Designing a minibinder for a Sphingomonadales thioesterase

An arginine stands out on the strands that form this site, offering a binder both a positive charge and a long side chain to lean against. The target is a thioesterase family protein from Sphingomonadales, possibly a single domain of it.

Target sequence: MTLPDTPEAMRAHIEREGVAASPFTSFLGLEVVRCWQGTCELALTVRPDLTQSHGTLHSGVLSSLADIVCGFAAVSQCGAVVTANVTTHMLGPARVGDRVYANATVKRAGKRQVVVTADFHASNGAEERLIVTASATLVRIG

Starting binder: MTLLEGAKMLLEEAREYKAAGDKELQGFVRRKGKMLANDVAQDEPDNQEAKAILRQIQAIFSEDPAFAAFIDRALN

Structure prediction before any mutation:
């Protein structure tokens, strides 16, 4: 299968195959802002059912988002991949009502391995704050 | 994709999304622009062509003083 050859077709492909086809990813309520040629941005509005104690977005959700956004960035340039490693650094909180933007970029696309980095920002409408830095290694399957 | 190629592509997106009035994608451009400015500052601090393109993106979003300040600080 060839990769979609326009930004719009790639976004639609990711929405259908990456979000809608996955019950877990659909549950998170992710929105695909942009996904094209090794860059992906996803958005998530923090709901109460995604929070941990003290009302902040669960770090497990942030870790899952790091896996998802890096995977989508890799797919958009390289096609099918599976995650080998994800590392996240939690730098600050996001609270109910904040909008979290996860932005990933492929740093290296080798023959078998793809390295991706991501930054997450949380917005309360007035400010955007860096809350996560992440990296992933993915393996091509095809 | 090199940092310069990434900057050129982002400038075209900035022009397109600004002209279209697409606020969501304008937000994407600004967030990506901040990441790209940091990458240039860290990895290619002498890449004046990439910096110049980032300055053009900064100018397109001149109504966002926080973005402008970030770009100034990163490329200083």
């Amino acid at each position: 299968m060839t990769l979609p050859d326009t930004p719009e077709a790639m976004r639609a492909h990711i929405e259908r195959e990456g979000v809608a086809a996955s019950p877990f990813t659909s549950f998170l309520g992710l929105e695909v802002v942009r996904c094209w040629q090794g860059t992906c941005e996803l958005a998530l509005t923090v709901r109460p059912d995604l929070t941990q104690s003290h009302g902040t977005l669960h770090s497990g959700v942030l870790s899952s988002l790091a896996d998802i956004v890096c995977g989508f960035a890799a797919v958009s340039q390289c096609g099918a991949v599976v995650t080998a490693n994800v590392t996240t650094h939690m730098l600050g909180p996001a609270r109910v009502g904040d909008r979290v933007y996860a932005n990933a970029t492929v740093k290296r696309a080798g023959k078998r391995q793809v390295v991706v980095t991501a930054d997450f920002h949380a917005s309360n409408g007035a400010e955007e704050r860096l809350i996560v830095t992440a990296s992933a290694t993915l393996v091509r399957i095809g | 994709m090199t940092l310069l190629e990434g900057a050129k592509m982002l400038l075209e997106e900035a022009r397109e999304y600004k002209a279209a009035g697409d606020k969501e994608l304008q937000g994407f451009v600004r967030r990506k622009g901040k990441m790209l400015a940091n990458d240039v500052a860290q990895d290619e601090p002498d890449n004046q062509e990439a910096k110049a393109i980032l300055r053009q993106i900064q100018a397109i979003f001149s109504e966002d003083p926080a973005f402008a300040a970030f770009i100034d600080r990163a490329l200083n």

That arginine is the target's Arg34, which the 76-residue binder meets from its first two helices, the second supplying most of the interface. All structures and outcomes here are computed predictions, and none has been confirmed by experiment. Each candidate makes its substitutions in the running best, initially the starting binder, and is compared with it.

1. Q: What does methionine in place of Glu13 do? A: Computed binding goes down sharply, and no reliable pose emerges. Glu13, on the first helix, forms a salt bridge with the target's Arg34. Neutral methionine cannot, which probably explains the loss.

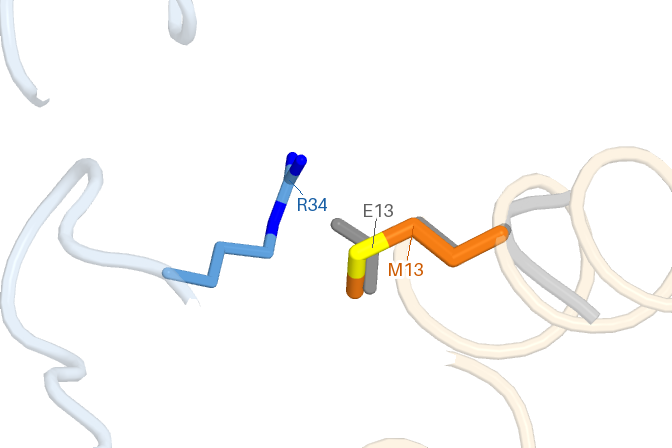
Methionine in place of Glu13 near Arg34, with the old side chain gray, the new one orange and target residues blue. Dashes in these pictures mark polar contacts in a single prediction; the text follows the consensus of the predictions, so the two can differ.

2. Q: How do tyrosine in place of Arg31 and leucine in place of Lys32 fare? A: The pair is predicted to impair binding severely, leaving the binder's placement uncertain. On the second helix, Arg31 pairs with the target's Glu41 and Glu128, while Lys32 hydrogen-bonds to its Thr105. Both charges disappear, and either substitution could be responsible.

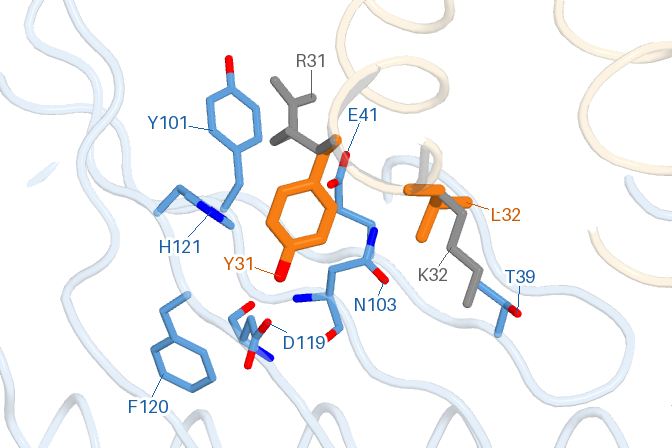
Tyrosine in place of Arg31 and leucine in place of Lys32, overlaid on the earlier pose near target Thr39, Glu41 and Tyr101.

3. Q: What about histidine in place of Asp39? A: It is expected to hurt binding, and the pose becomes doubtful. Asp39, further along the second helix, makes a salt bridge with the target's Lys107. Histidine, usually neutral, is presumably a poor partner for lysine.

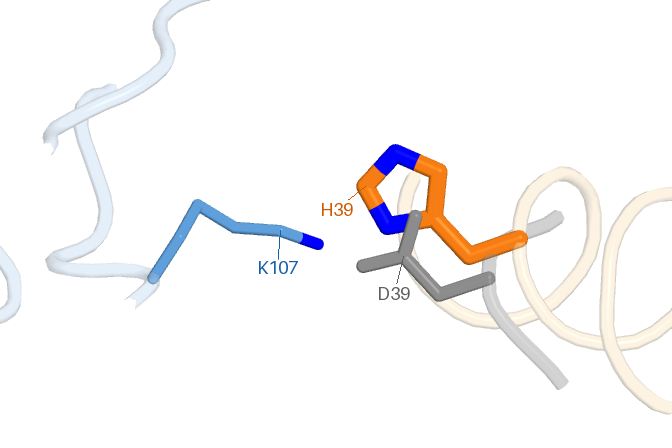
Histidine in place of Asp39, with target Lys107.

4. Q: What follows from valine in place of Arg31? A: Computed binding goes down steeply, with no dependable pose. Short, uncharged valine can neither pair with the target's two glutamates nor easily reach its Tyr101, against which arginine rests. This single substitution suggests Arg31 matters in its own right.

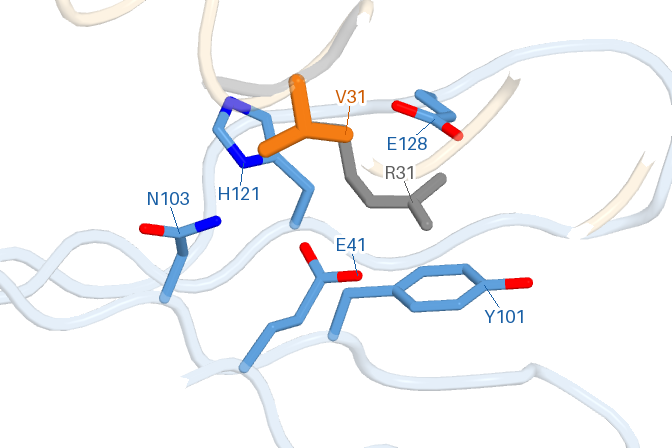
Valine in place of Arg31, overlaid on the earlier pose near target Glu41, Tyr101 and Glu128.

5. Q: And aspartate in place of Glu24, with glutamine in place of Arg31? A: Together they are expected to hurt binding badly, and docking is uncertain. Glu24, early in the second helix, touches the target's Val33 and pairs with its Arg99, despite lying near its Glu31. Aspartate shortens that reach and glutamine removes a positive charge, but their effects cannot be separated.

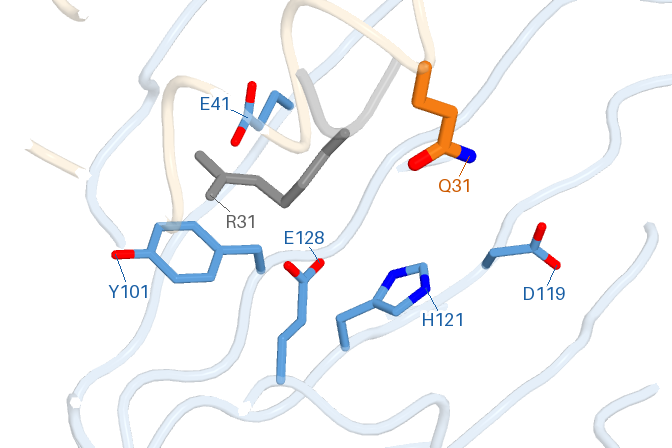
Glutamine in place of Arg31, with target Glu41, Tyr101 and Glu128.

6. Q: What comes of isoleucine in place of Met9 and isoleucine in place of Phe28? A: A large impairment of binding is predicted, without a trustworthy pose. Met9, on the first helix, only grazes the target's Gln37, whereas Phe28, on the second, lies against its Arg34, Thr39 and Glu41. Losing the ring seems the likelier cause, though this pair cannot establish that.

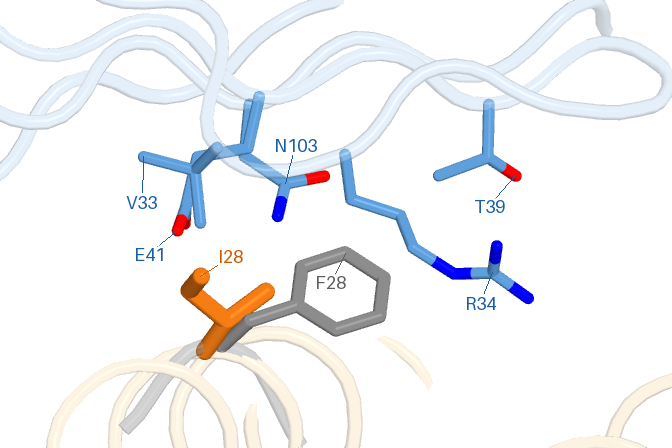
Isoleucine in place of Phe28, overlaid on the earlier pose near target Arg34, Thr39 and Glu41.

7. Q: How does lysine in place of Phe28 compare? A: Computed binding goes down a long way, and the pose is unresolved. Although lysine could in principle pair with the target's Glu41, it brings positive charge toward Arg34 and lacks the broad, flat surface this spot seems to prefer.

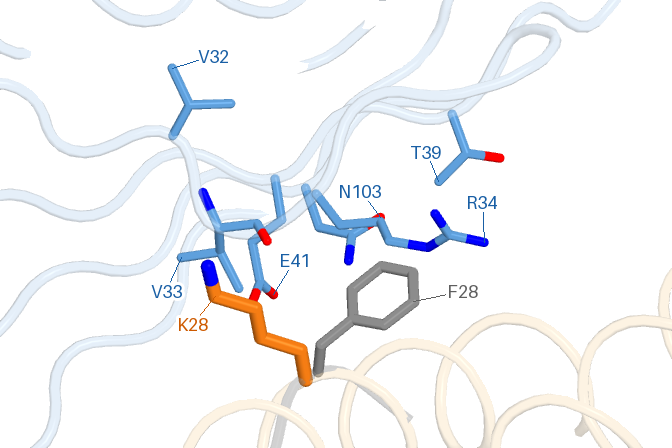
Lysine in place of Phe28, overlaid on the earlier pose near target Arg34, Thr39 and Glu41.

8. Q: What happens with glutamine in place of Lys32? A: It is predicted to improve binding and joins the running best. Glutamine keeps lysine's contacts with the target's Thr39 and Thr105 and adds a hydrogen bond to its Asn103. An amide, both donor and acceptor, plausibly suits these neutral polar neighbors. Elsewhere, binder Asp43 gains a salt bridge with target Lys107 and binder Met1 meets target Gln37, while Phe28 loses touch with target Thr39.

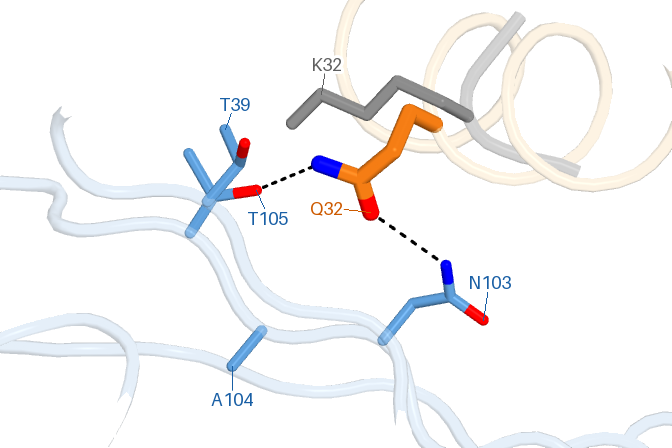
Glutamine in place of Lys32, with target Thr39, Asn103 and Thr105.

9. Q: What does arginine in place of Gly6 bring? A: Computed binding stays about level, so the running best stands. Glycine, on the first helix, has no lasting target contact. Arginine reaches the target's Thr105, but that touch apparently adds little.

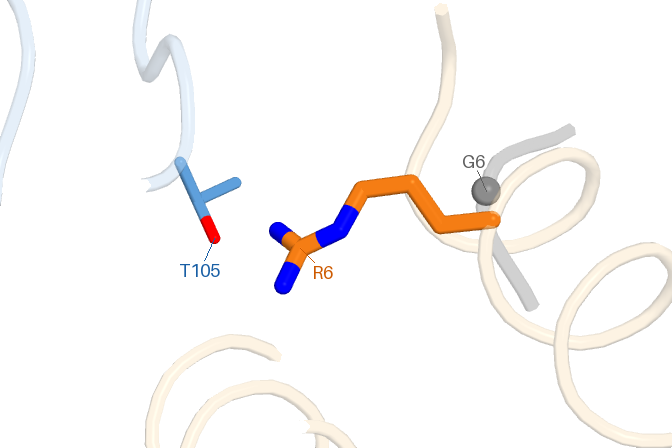
Arginine in place of Gly6, with target Thr105.

10. Q: What of glutamate in place of Asp43? A: Predicted binding is essentially unchanged, and aspartate stays. Both acids form a salt bridge from the second helix to the target's Lys107, so the pairing seems to tolerate either length.

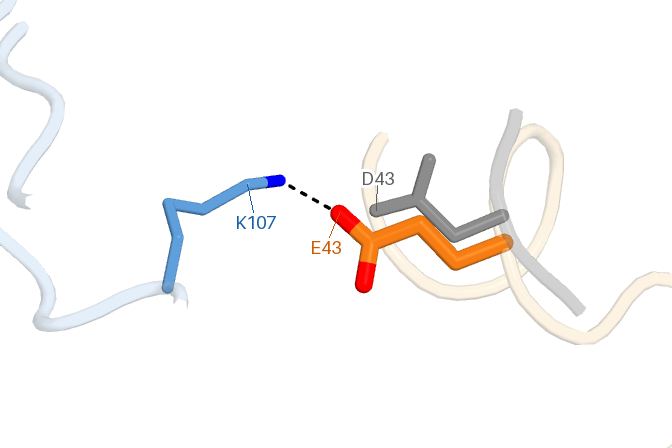
Glutamate in place of Asp43, with target Lys107.

11. Q: How does leucine in place of Phe28 perform? A: It is expected to hurt binding. Leucine retains contact with the target's Arg34 and Glu41 and adds its Val33, but binder Gln32 loses its hydrogen bond to target Thr105. The smaller side chain may seat the helix differently than the ring does.

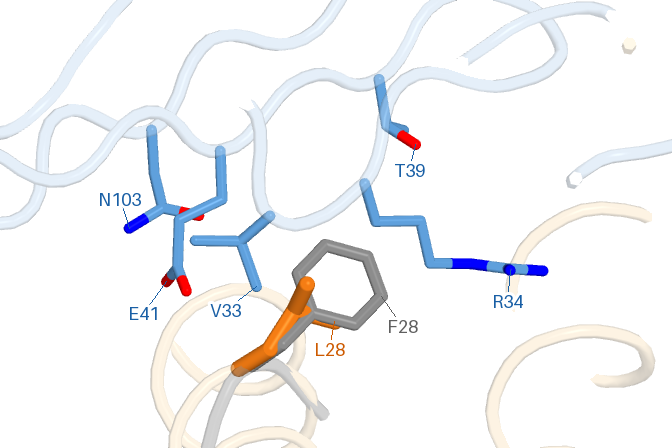
Leucine in place of Phe28, with target Val33, Arg34 and Glu41.

12. Q: What results from arginine in place of Gly6 with valine in place of Ala7? A: Computed binding goes up, and both enter the running best. Arg6 now hydrogen-bonds to the target's Gln77 and the backbone of its Gln37 and Val106, and rests against its Gly38 and Thr105. Binder Phe28 also regains target Thr39. Position 7 makes no lasting target contact either way. Since arginine alone changed little, valine may help position it, though valine is never tried alone.

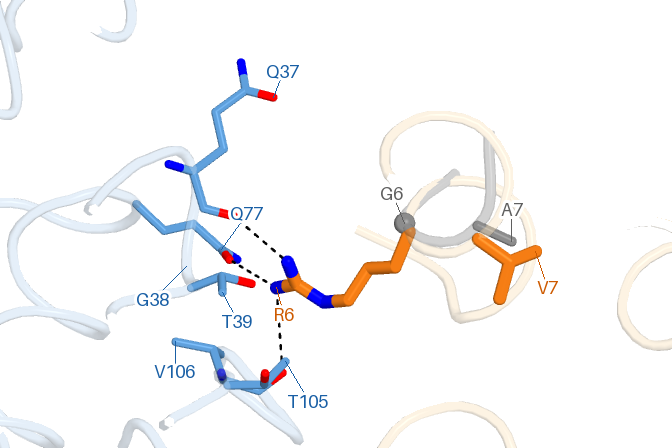
Arginine in place of Gly6 and valine in place of Ala7, with target Gln37, Gln77, Thr105 and Val106.

13. Q: What does lysine in place of Gln32 do in this setting? A: The reversal is predicted to impair binding. Glutamine's one steady contact is now a hydrogen bond to the target's Thr105. Lysine keeps it and also presses against that residue and Thr39, so the contacts do not explain the decline. Both comparisons nevertheless favor glutamine.

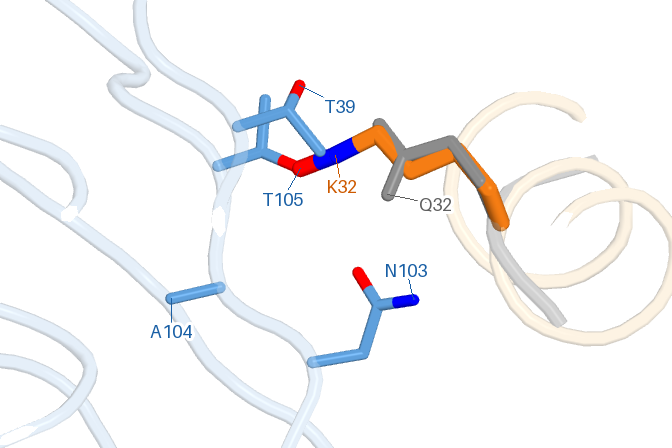
Lysine in place of Gln32, with target Thr39, Asn103 and Thr105.

14. Q: What about glutamate in place of Met35 and glutamate in place of Asn38? A: Computed binding goes down heavily. Met35, on the second helix, covers the target's Asn103, Ala118 and Asp119. Glu35 trades this for a hydrogen bond to target Thr105 and a salt bridge with Lys107, which binder Asp43 loses. Asn38 has no lasting contact, but Glu38 sits near the target's Asp119, and binder Glu16 approaches target Glu8. Lost packing and repulsion may both contribute.

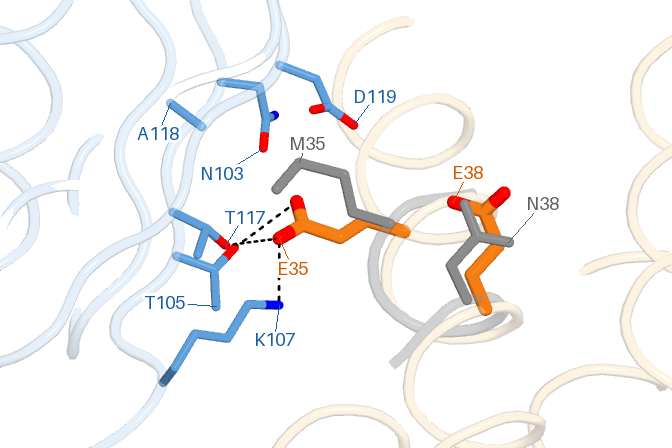
Glutamate in place of both Met35 and Asn38, with target Asn103, Thr105, Lys107 and Asp119.

15. Q: How does aspartate in place of Glu63 fare? A: Computed binding hardly moves, and glutamate stays. Neither residue in this binder loop makes steady contact with the target, which probably explains the indifference.

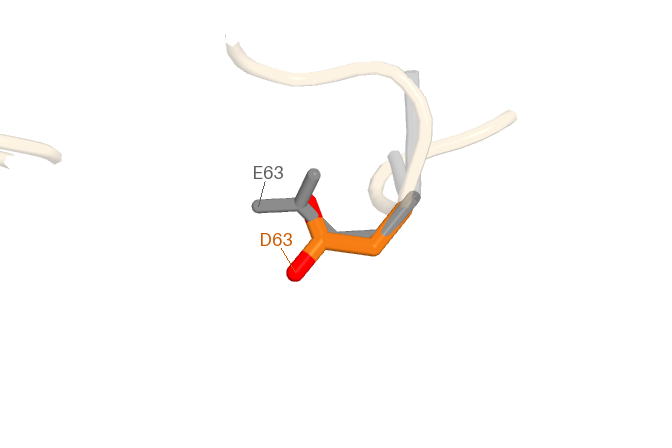
Aspartate in place of Glu63, with no target residue close enough to draw.

16. Q: What follows from tyrosine in place of Met35 and lysine in place of Asp43? A: They are expected to hurt binding greatly. Of methionine's three target partners, tyrosine keeps only Asp119, and Lys43 replaces a salt bridge with like charge beside the target's Lys107. Binder Gln32 regains its hydrogen bond to target Asn103, but Arg31 loses contact with target His121. Either substitution could drive the loss.

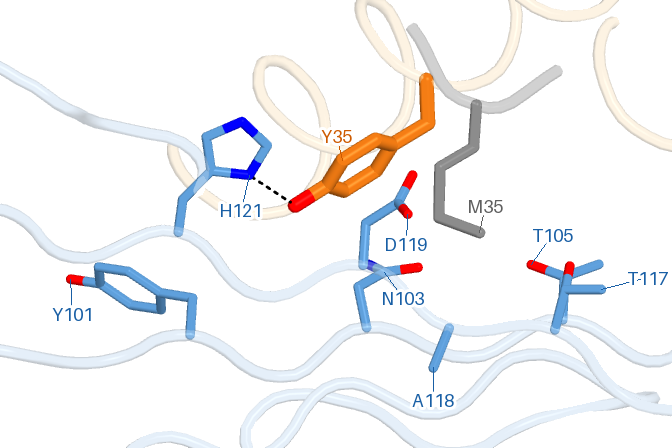
Tyrosine in place of Met35, with target Asn103, Ala118 and Asp119.

The best design overall is candidate 12, carrying Arg6, Val7 and Gln32. It has a confidently modelled interface and is predicted to bind far better than the start.

Final binder: MTLLERVKMLLEEAREYKAAGDKELQGFVRRQGKMLANDVAQDEPDNQEAKAILRQIQAIFSEDPAFAAFIDRALN

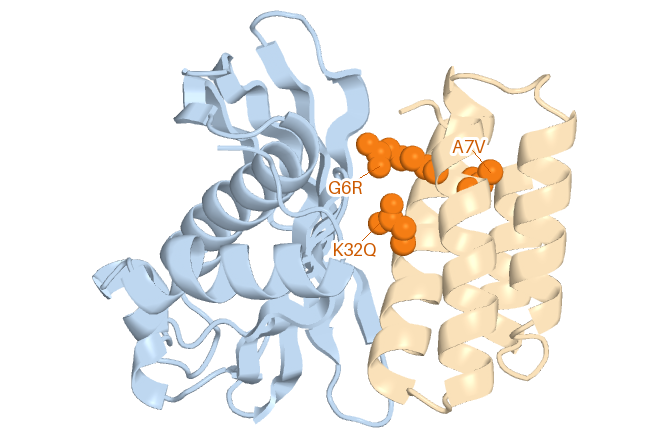
The final complex, with the target pale blue, the binder pale orange and side chains that differ from the start as orange spheres.

The predictions favor a binder that matches this target's charges: Glu13 for its Arg34, Arg31 for its Glu41 and Glu128, and Asp39 for its Lys107, joined there by either acid at position 43. Between these pairs, they favor phenylalanine at binder position 28, a neutral amide at 32, and Arg6, accompanied by Val7, reaching the target's backbone. Glu24 and flexible Met35 also seem worth keeping, although each is replaced only alongside another substitution. The predictions argue against neutralizing the salt bridges or giving up the ring at 28 and, more tentatively, against placing like charges beside the target's Asp119 or Lys107.